# A nanobody against ClpS, mutant by mutant

The target is the ATP-dependent Clp protease adaptor protein ClpS.

Target sequence: MPKSIYTVDLVNNPKTVEWEDVDVLTATDDPFSLIVWNDEVNTFEWVIETLMEVCGQTQEQAEQCAMIIHTKGKYAVKRGSYDELKPQCDAITDRGIGATIEILSES

Starting nanobody, numbered sequentially rather than by an antibody scheme: QVQLQESGGGLVQAGGSLRLSCTTSGFTVSSYDLSWFRQAPGEEREFVGAIGRFFGFTYYADSVKGRFTISRDNAKNTFYLQMNSLKTEDTAVYYCAARSRPYPTLDRPEDYDYWGQGTQVTVSS

Predicted structure:
Amino acid sequence: MPKSIYTVDLVNNPKTVEWEDVDVLTATDDPFSLIVWNDEVNTFEWVIETLMEVCGQTQEQAEQCAMIIHTKGKYAVKRGSYDELKPQCDAITDRGIGATIEILSES
Amino acid sequence: QVQLQESGGGLVQAGGSLRLSCTTSGFTVSSYDLSWFRQAPGEEREFVGAIGRFFGFTYYADSVKGRFTISRDNAKNTFYLQMNSLKTEDTAVYYCAARSRPYPTLDRPEDYDYWGQGTQVTVSS
């Protein structure tokens, strides 16, 4: 196994990054979730088509998500950076479906 | 060519039951949202109910909830409206309709691409 000669700290402790065989990658400190919320207005078909069209989900994924949204009241349908999720969130809300972007598990 | 044809209409006494059929050709019933509408003389077309293409969930106007049931039979390329506990206000021409394009709601006639010719249901007191 290659031995790193330096340490990369991607979380709460910036350290010198060295340029060799390091498996630790730079990642966002605050990964985001796109949350879709249940409502009493939109049909399952509209929610499913929206998840496929806006979020790029397969039909199987969108069907599963739509059922969870309905039964649990909301679901995190995608994770990513804010810049990636913001246009998708806006496209969902423009279609009349409730959506928010939230920070994963960190306060 | 996509076609829809209603059947099963007729005269029935209040409190009775009737089943309408919509036989389709030129498409697979499970690939479309399918709806029933009705129109009494001098009135606009009124949404009755629908069956969605995903999961086959059914949707009903408040005026018919608990009395009417929609189902489909994919093998026969047909969907149905079972009408129970009929009332005189249910008197109308009933139309089946289909759409392939998704919309937020199921109850707007202008969202449907294909329509049957209608079948008369008359509920006498």
């Amino acid at each position: 196994m290659p031995k790193s000669i330096y340490t990369v700290d991607l979380v709460n402790n910036p350290k010198t990054v060295e340029w060799e065989d390091v498996d630790v990658l730079t990642a966002t400190d605050d990964p985001f979730s796109l949350i879709v919320w249940n409502d009493e207005v939109n049909t399952f078909e509209w929610v499913i088509e929206t998840l496929m069209e806006v979020c790029g989900q397969t039909q199987e994924q969108a069907e599963q998500c739509a059922m969870i949204i309905h039964t649990k009241g909301k679901y995190a349908v995608k994770r990513g950076s804010y810049d990636e999720l913001k246009p998708q969130c806006d496209a969902i809300t423009d279609r009349g479906i409730g959506a928010t972007i939230e920070i994963l598990s960190e306060s | 060519q996509v076609q829809l044809q209603e059947s099963g209409g007729g005269l029935v006494q209040a409190g009775g039951s009737l089943r309408l059929s919509c036989t389709t050709s030129g498409f697979t019933v499970s690939s479309y949202d399918l709806s029933w509408f009705r129109q009494a003389p001098g009135e606009e077309r009124e949404f009755v109910g629908a069956i969605g293409r995903f999961f086959g969930f059914t949707y009903y106007a408040d005026s018919v909830k608990g009395r009417f049931t929609i189902s489909r039979d994919n093998a026969k390329n047909t969907f149905y409206l079972q009408m129970n506990s009929l009332k005189t206000e249910d008197t109308a021409v009933y139309y089946c309709a289909a759409r392939s394009r998704p919309y937020p709601t199921l109850d707007r006639p202008e969202d449907y691409d294909y329509w049957g010719q209608g079948t008369q249901v008359t509920v006498s007191s």

All structures and effects on binding here are predictions from computer-built interfaces, not measurements.

## CDR1 and CDR3 near target Glu45 and Thr43

Should we worry that glutamate in place of the binder's Asp33 might wreck binding? No, it is predicted to leave binding about the same. Asp33, in CDR1, holds a negative charge near the target's equally negative Glu45. The longer glutamate rests against Glu45 but keeps that charge. The binder also shifts, losing the backbone hydrogen bond between its Pro104 and target Thr43, so gain and loss may cancel. The starting design remains the baseline, the best so far, against which each mutant is judged.

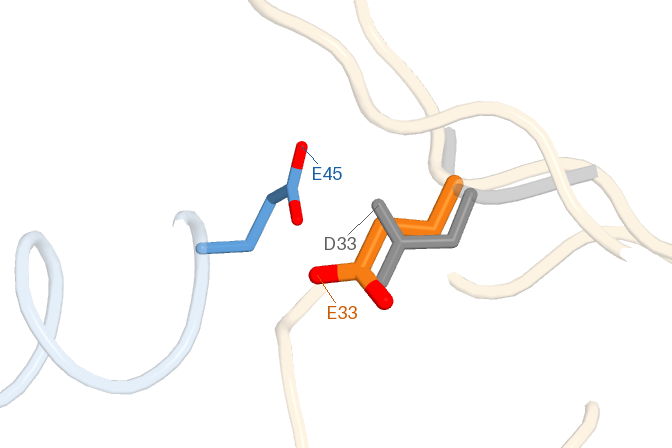
Glutamate (orange) in place of binder Asp33 (gray), with target Glu45 (blue). The close-ups each come from a single predicted structure, whose polar contacts are dashed; the discussion ignores those that don't recur across predictions.

Is threonine in place of the binder's Pro104 beneficial, detrimental or neutral? Detrimental, by prediction. This CDR3 proline lies against target Trp46, and its backbone hydrogen-bonds to that of target Thr43. The mutant cannot be placed reliably on the target. Proline's ring probably supplies both a nonpolar surface for the tryptophan and a stiff backbone for the hydrogen bond. Pro104 stays.

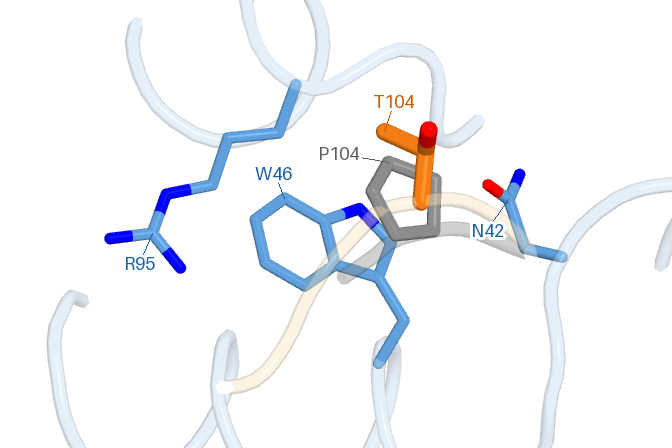
Threonine in place of binder Pro104, laid onto the earlier pose, with target Asn42, Trp46 and Arg95.

## CDR2 and the target's helices

Does tyrosine in place of the binder's Gly52 strengthen binding? No, predicted binding gets weaker. Gly52, in CDR2, only grazes target Glu45, and the tyrosine mutant has no dependable pose. Glycine has no side chain, so a plausible reading is that a large ring finds no room here or distorts the loop. The baseline keeps glycine.

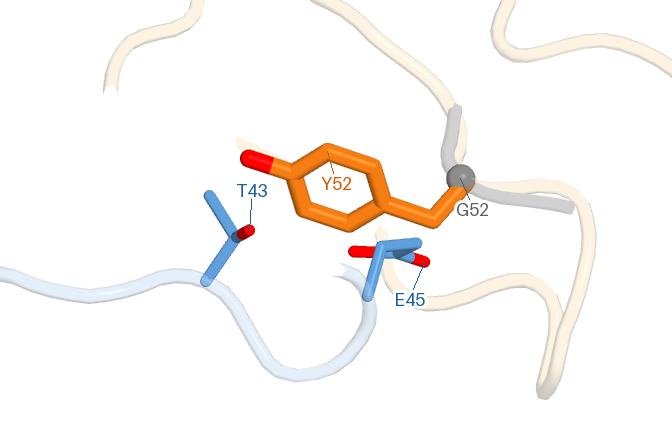
Tyrosine in place of binder Gly52, laid onto the earlier pose, with target Thr43 and Glu45.

Would arginine in place of the binder's Phe54 give a better or a worse binder? A worse one is predicted. The phenylalanine ring sits against Glu45, Ile48 and Gln59 on the target's helices. Arginine might seem a match for the nearby acids, but no convincing bound arrangement emerges. This spot appears to need a broad nonpolar surface more than an opposite charge, and Phe54 is retained.

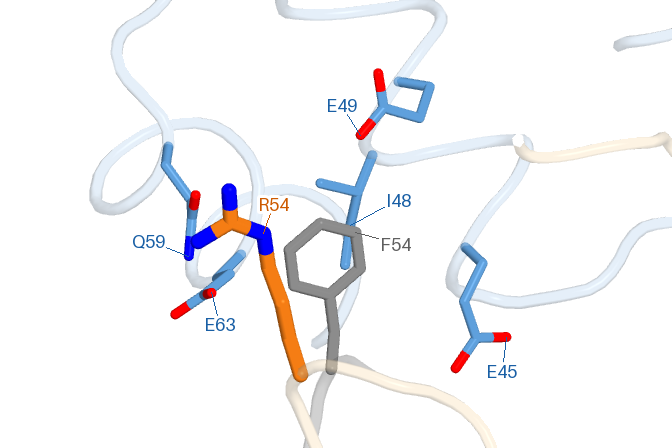
Arginine in place of binder Phe54, laid onto the earlier pose, with target Glu45, Ile48, Glu49, Gln59 and Glu63.

Does isoleucine in place of the nanobody's Phe55 make it a better binder? Yes, it is predicted to. Phe55 contacts target Ile48, Glu63 and Met67; isoleucine keeps the latter two and trades Ile48 for target Phe44. The pose moves, bringing binder Phe54 against target Glu63 and costing binder Arg53 its backbone hydrogen bond to target Glu45. A smaller hydrophobic side chain may let the loop settle more comfortably. This mutant becomes the baseline.

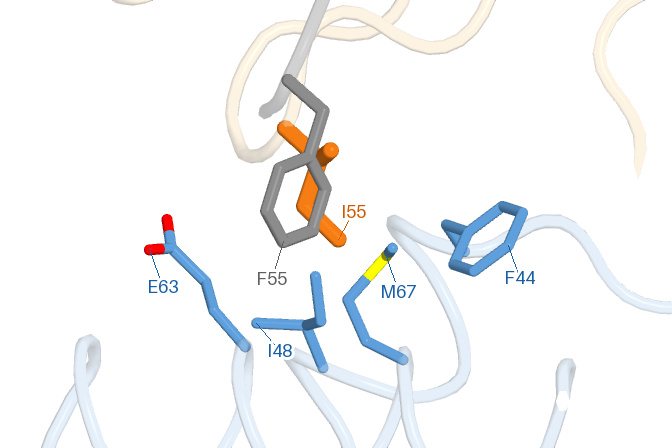
Isoleucine in place of binder Phe55, with target Phe44, Ile48, Glu63 and Met67.

Is there reason to fear that alanine in place of the binder's Phe57 will spoil binding? No, it is expected to enhance it. Phe57 leans on target Phe44, whereas alanine only brushes Phe44 and neighboring Glu45. As the binder repositions, its Tyr59 meets target Tyr6 and its Ile55 leaves target Met67. The contacts do not clearly explain the gain, though the ring may have obstructed a better fit. Ala57 joins Ile55 in the baseline.

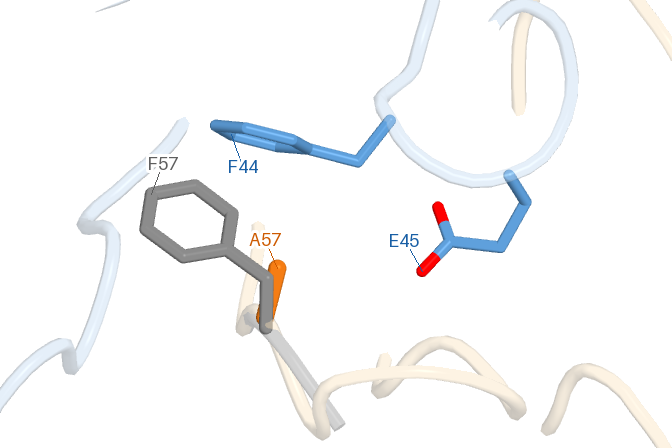
Alanine in place of binder Phe57, with the old binder laid onto the new pose beside target Phe44 and Glu45.

Which word fits leucine in place of the binder's Phe54: beneficial, detrimental or neutral? Detrimental, and the predicted loss is large. In this baseline the ring spans target Glu45, Ile48, Met52, Gln59 and Glu63, while leucine reaches only Glu45 and Ile48. Binder Tyr59 and Pro102 also lose their packing against target Glu45, and binder Tyr103 loses its backbone hydrogen bond to target Thr43. Hydrophobicity alone seems insufficient without the ring's breadth, and the mutation is dropped.

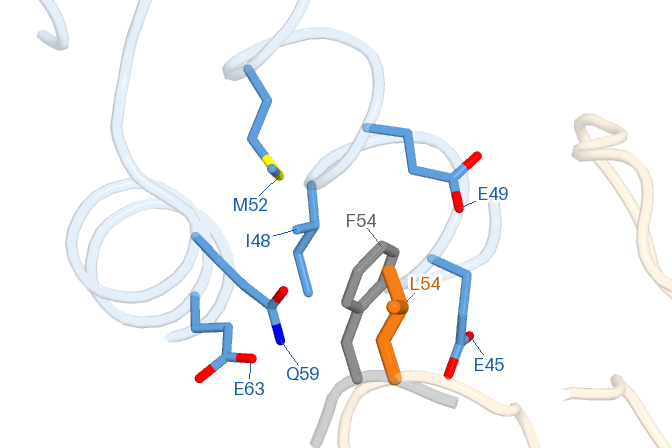
Leucine in place of binder Phe54, with target Glu45, Ile48, Glu49, Met52, Gln59 and Glu63.

Does leucine in place of the binder's Gly52 tighten binding? No, computed binding becomes far weaker. Glycine's faint contact with target Glu45 gives way to a complex that cannot be modelled with confidence. As with tyrosine, the likely trouble is crowding or a change in loop shape, since there is little direct contact to lose. Gly52 stays.

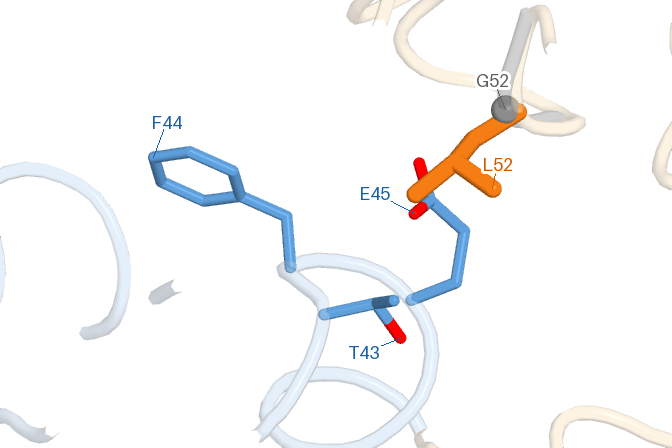
Leucine in place of binder Gly52, laid onto the earlier pose, with target Thr43, Phe44 and Glu45.

How would you judge alanine in place of the binder's Tyr59: a better binder or a worse one? Worse, according to the prediction. This CDR2 tyrosine touches target Tyr6, Thr43 and Glu45, and hydrogen-bonds to Glu45 and the backbone of target Phe44. Alanine touches only target Ile5 and Tyr6. Binder Ala57 now reaches Tyr6 too, and binder Lys65 hydrogen-bonds to the backbone of target Ser4, but these additions apparently cannot replace the tyrosine's interactions. The baseline is unchanged.

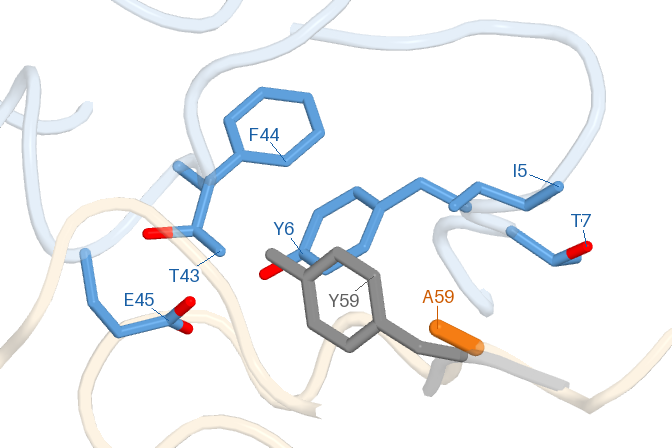
Alanine in place of binder Tyr59, with target Ile5, Tyr6, Thr7, Thr43, Phe44 and Glu45.

## CDR3 and CDR2 across the target's loop and helices

Should histidine in place of the binder's Thr105 make us worry about binding? Yes, binding is predicted to worsen. Thr105, in CDR3, only skims the target's loop at Val41 and Thr43, and histidine makes no consistent contact. However, binder Tyr103 and Pro104 both lose their backbone hydrogen bonds to target Thr43. Threonine may therefore serve by keeping its neighbors aligned, and it is kept.

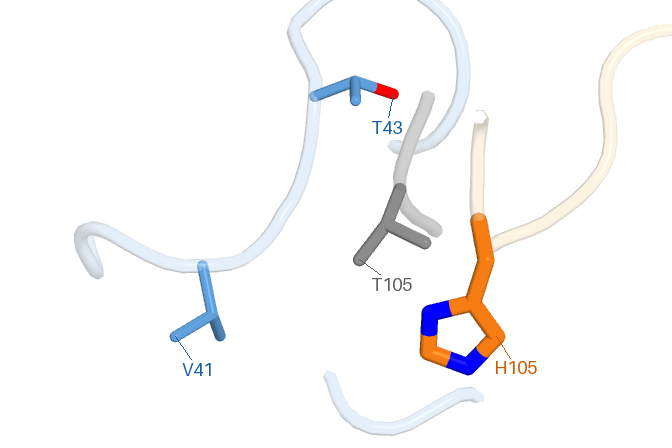
Histidine in place of binder Thr105, with target Val41 and Thr43.

Would you call methionine in place of the binder's Ile55 beneficial, detrimental or neutral? Neutral, as computed. Isoleucine in this baseline contacts target Asn13, Phe44 and Glu63. Methionine, in a shifted pose, contacts target Ile48 and Glu63, while binder Tyr59 parts from target Tyr6. The position seems to accept either nonaromatic hydrophobic side chain. With nothing gained, Ile55 remains.

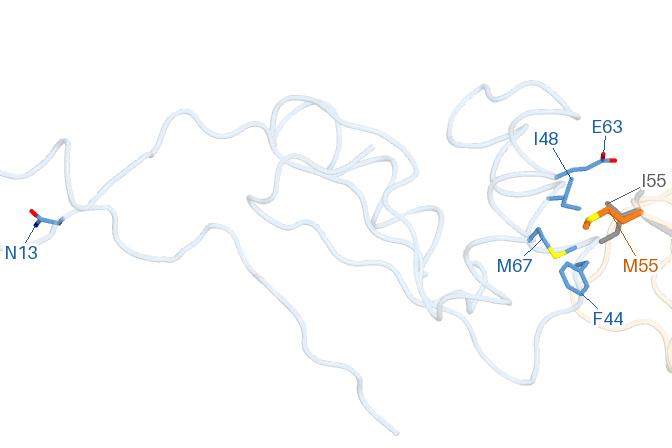
Methionine in place of binder Ile55, with target Asn13, Phe44, Ile48, Glu63 and Met67.

Does methionine in place of the binder's Arg53 strengthen binding? Yes, predicted binding is stronger. Despite its opposite charge, this CDR2 arginine hardly engages target Glu45. Methionine packs against that glutamate, and binder Ala57 gains firmer contact with target Phe44. Glutamate has nonpolar carbons beneath its charged tip, and covering them may be worth more than a loosely placed positive charge. Met53 enters the baseline alongside Ile55 and Ala57.

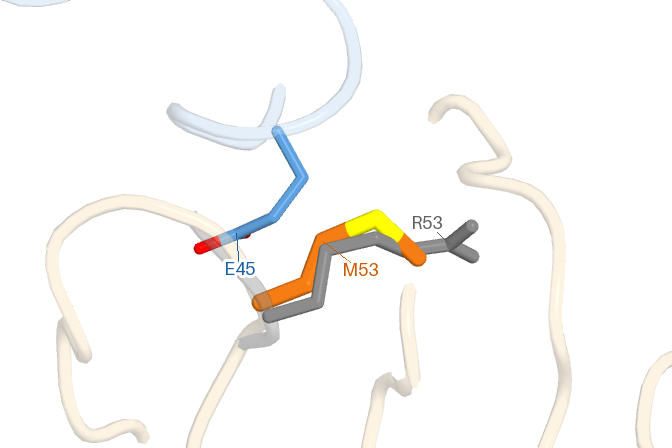
Methionine in place of binder Arg53, with target Glu45.

Does arginine in place of the nanobody's Pro102 make it a better binder? No, a far worse one is predicted. This CDR3 proline nestles against Glu45, Trp46 and Glu49 on a target helix. With arginine, no trustworthy pose is found, despite the acids nearby. The compact, rigid ring probably provides a fit that a long, flexible side chain cannot. Pro102 is retained.

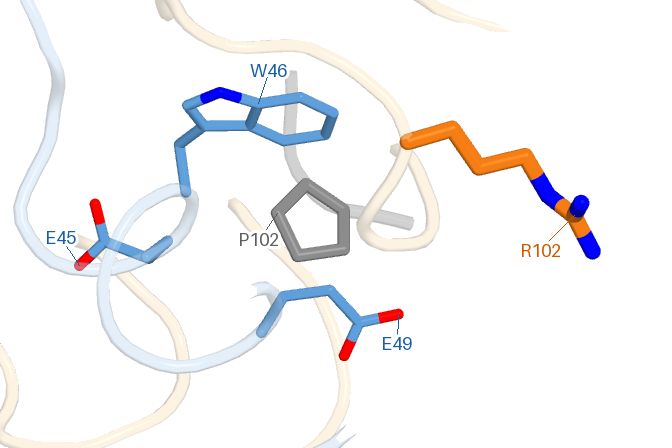
Arginine in place of binder Pro102, laid onto the earlier pose, with target Glu45, Trp46 and Glu49.

## CDR2 around target Glu45

Does asparagine in place of the binder's Gly52 lead to a better or a worse binder? A much worse one, by prediction. Glycine again just brushes target Glu45, and the mutant's placement is uncertain. A modest polar side chain thus fares poorly, as aromatic and aliphatic ones do. That suggests a need for glycine's small size or unusual backbone freedom, and the baseline keeps it.

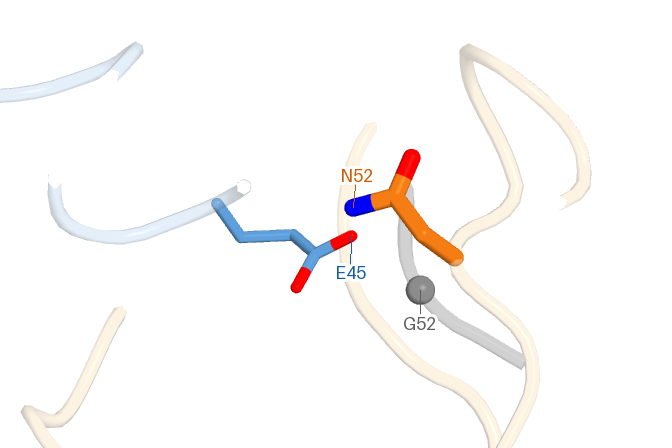
Asparagine in place of binder Gly52, laid onto the earlier pose, with target Glu45.

Is the binder better with valine in place of its Phe54? No, it is predicted to be far worse. Of the ring's contacts with target Glu45, Ile48, Met52, Gln59 and Glu63, valine keeps only Glu63. The binder moves, and its Met53 and Tyr59 stop packing against target Glu45. Like leucine, valine appears too small to bridge this patch. Phe54 stays.

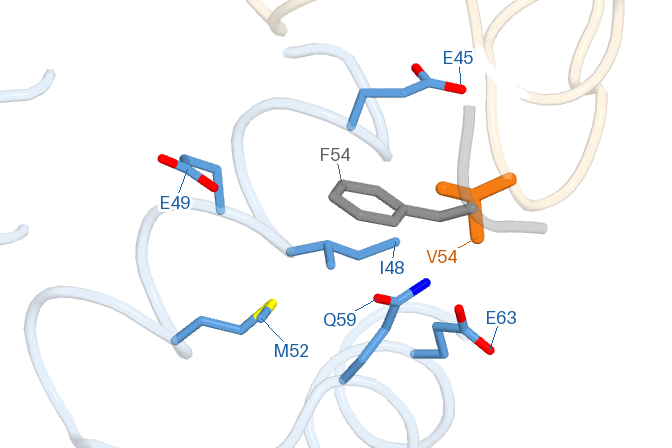
Valine in place of binder Phe54, with target Glu45, Ile48, Glu49, Met52, Gln59 and Glu63.

Might histidine in place of the binder's Tyr59 damage binding? Yes, binding is predicted to worsen greatly. Tyrosine rests on target Thr43 and Glu45 and hydrogen-bonds to Glu45 and the backbone of target Phe44. Histidine retains only a glancing contact with Glu45. Together with the alanine mutant, this suggests that the site needs tyrosine's reach and hydroxyl group, which a shorter polar ring cannot supply. The mutation is not kept.

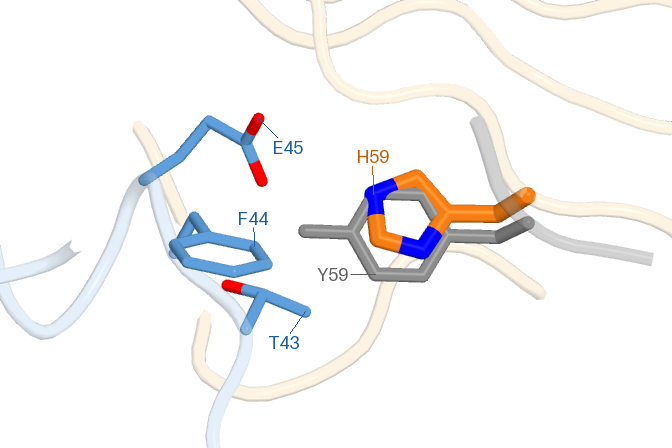
Histidine in place of binder Tyr59, with target Thr43, Phe44 and Glu45.

## The interface as a whole

The best design carries methionine in place of Arg53, isoleucine in place of Phe55 and alanine in place of Phe57, all in CDR2. It is predicted to bind far better than the start, with moderate confidence in the modelled interface.

Its sequence is: QVQLQESGGGLVQAGGSLRLSCTTSGFTVSSYDLSWFRQAPGEEREFVGAIGMFIGATYYADSVKGRFTISRDNAKNTFYLQMNSLKTEDTAVYYCAARSRPYPTLDRPEDYDYWGQGTQVTVSS

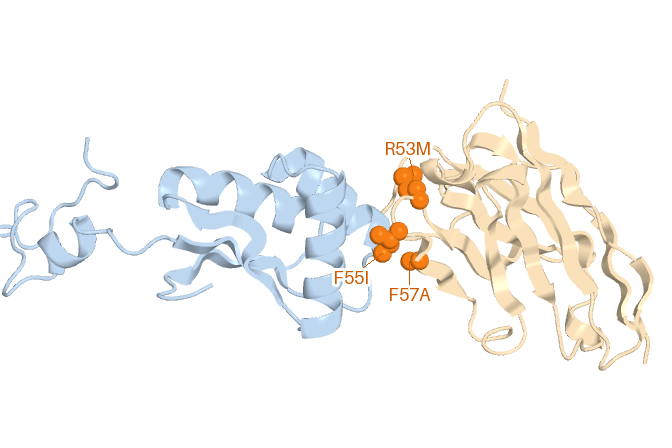
The whole final complex, with the target pale blue, the binder pale orange and the side chains that differ from the start as orange spheres.

The predictions favor a binder that surrounds target Glu45 with close packing and hydrogen bonds. In CDR2, that means phenylalanine at 54 to span the helical patch and tyrosine at 59 to bond with Glu45 and the backbone of target Phe44. Around these anchors they favor glycine at 52, methionine at 53, isoleucine or methionine at 55, and a small alanine at 57. In CDR3, they favor prolines at 102 and 104 against target Trp46, with threonine at 105 apparently supporting the backbone hydrogen bonds from binder Tyr103 and Pro104 to target Thr43.

The same predictions argue against adding a side chain at binder position 52, shrinking the aromatic residues at 54 and 59, or replacing either proline. Although the site is rich in glutamate, arginine fares worse than the nonpolar choice at binder positions 53, 54 and 102, so fit appears to matter more here than opposite charge.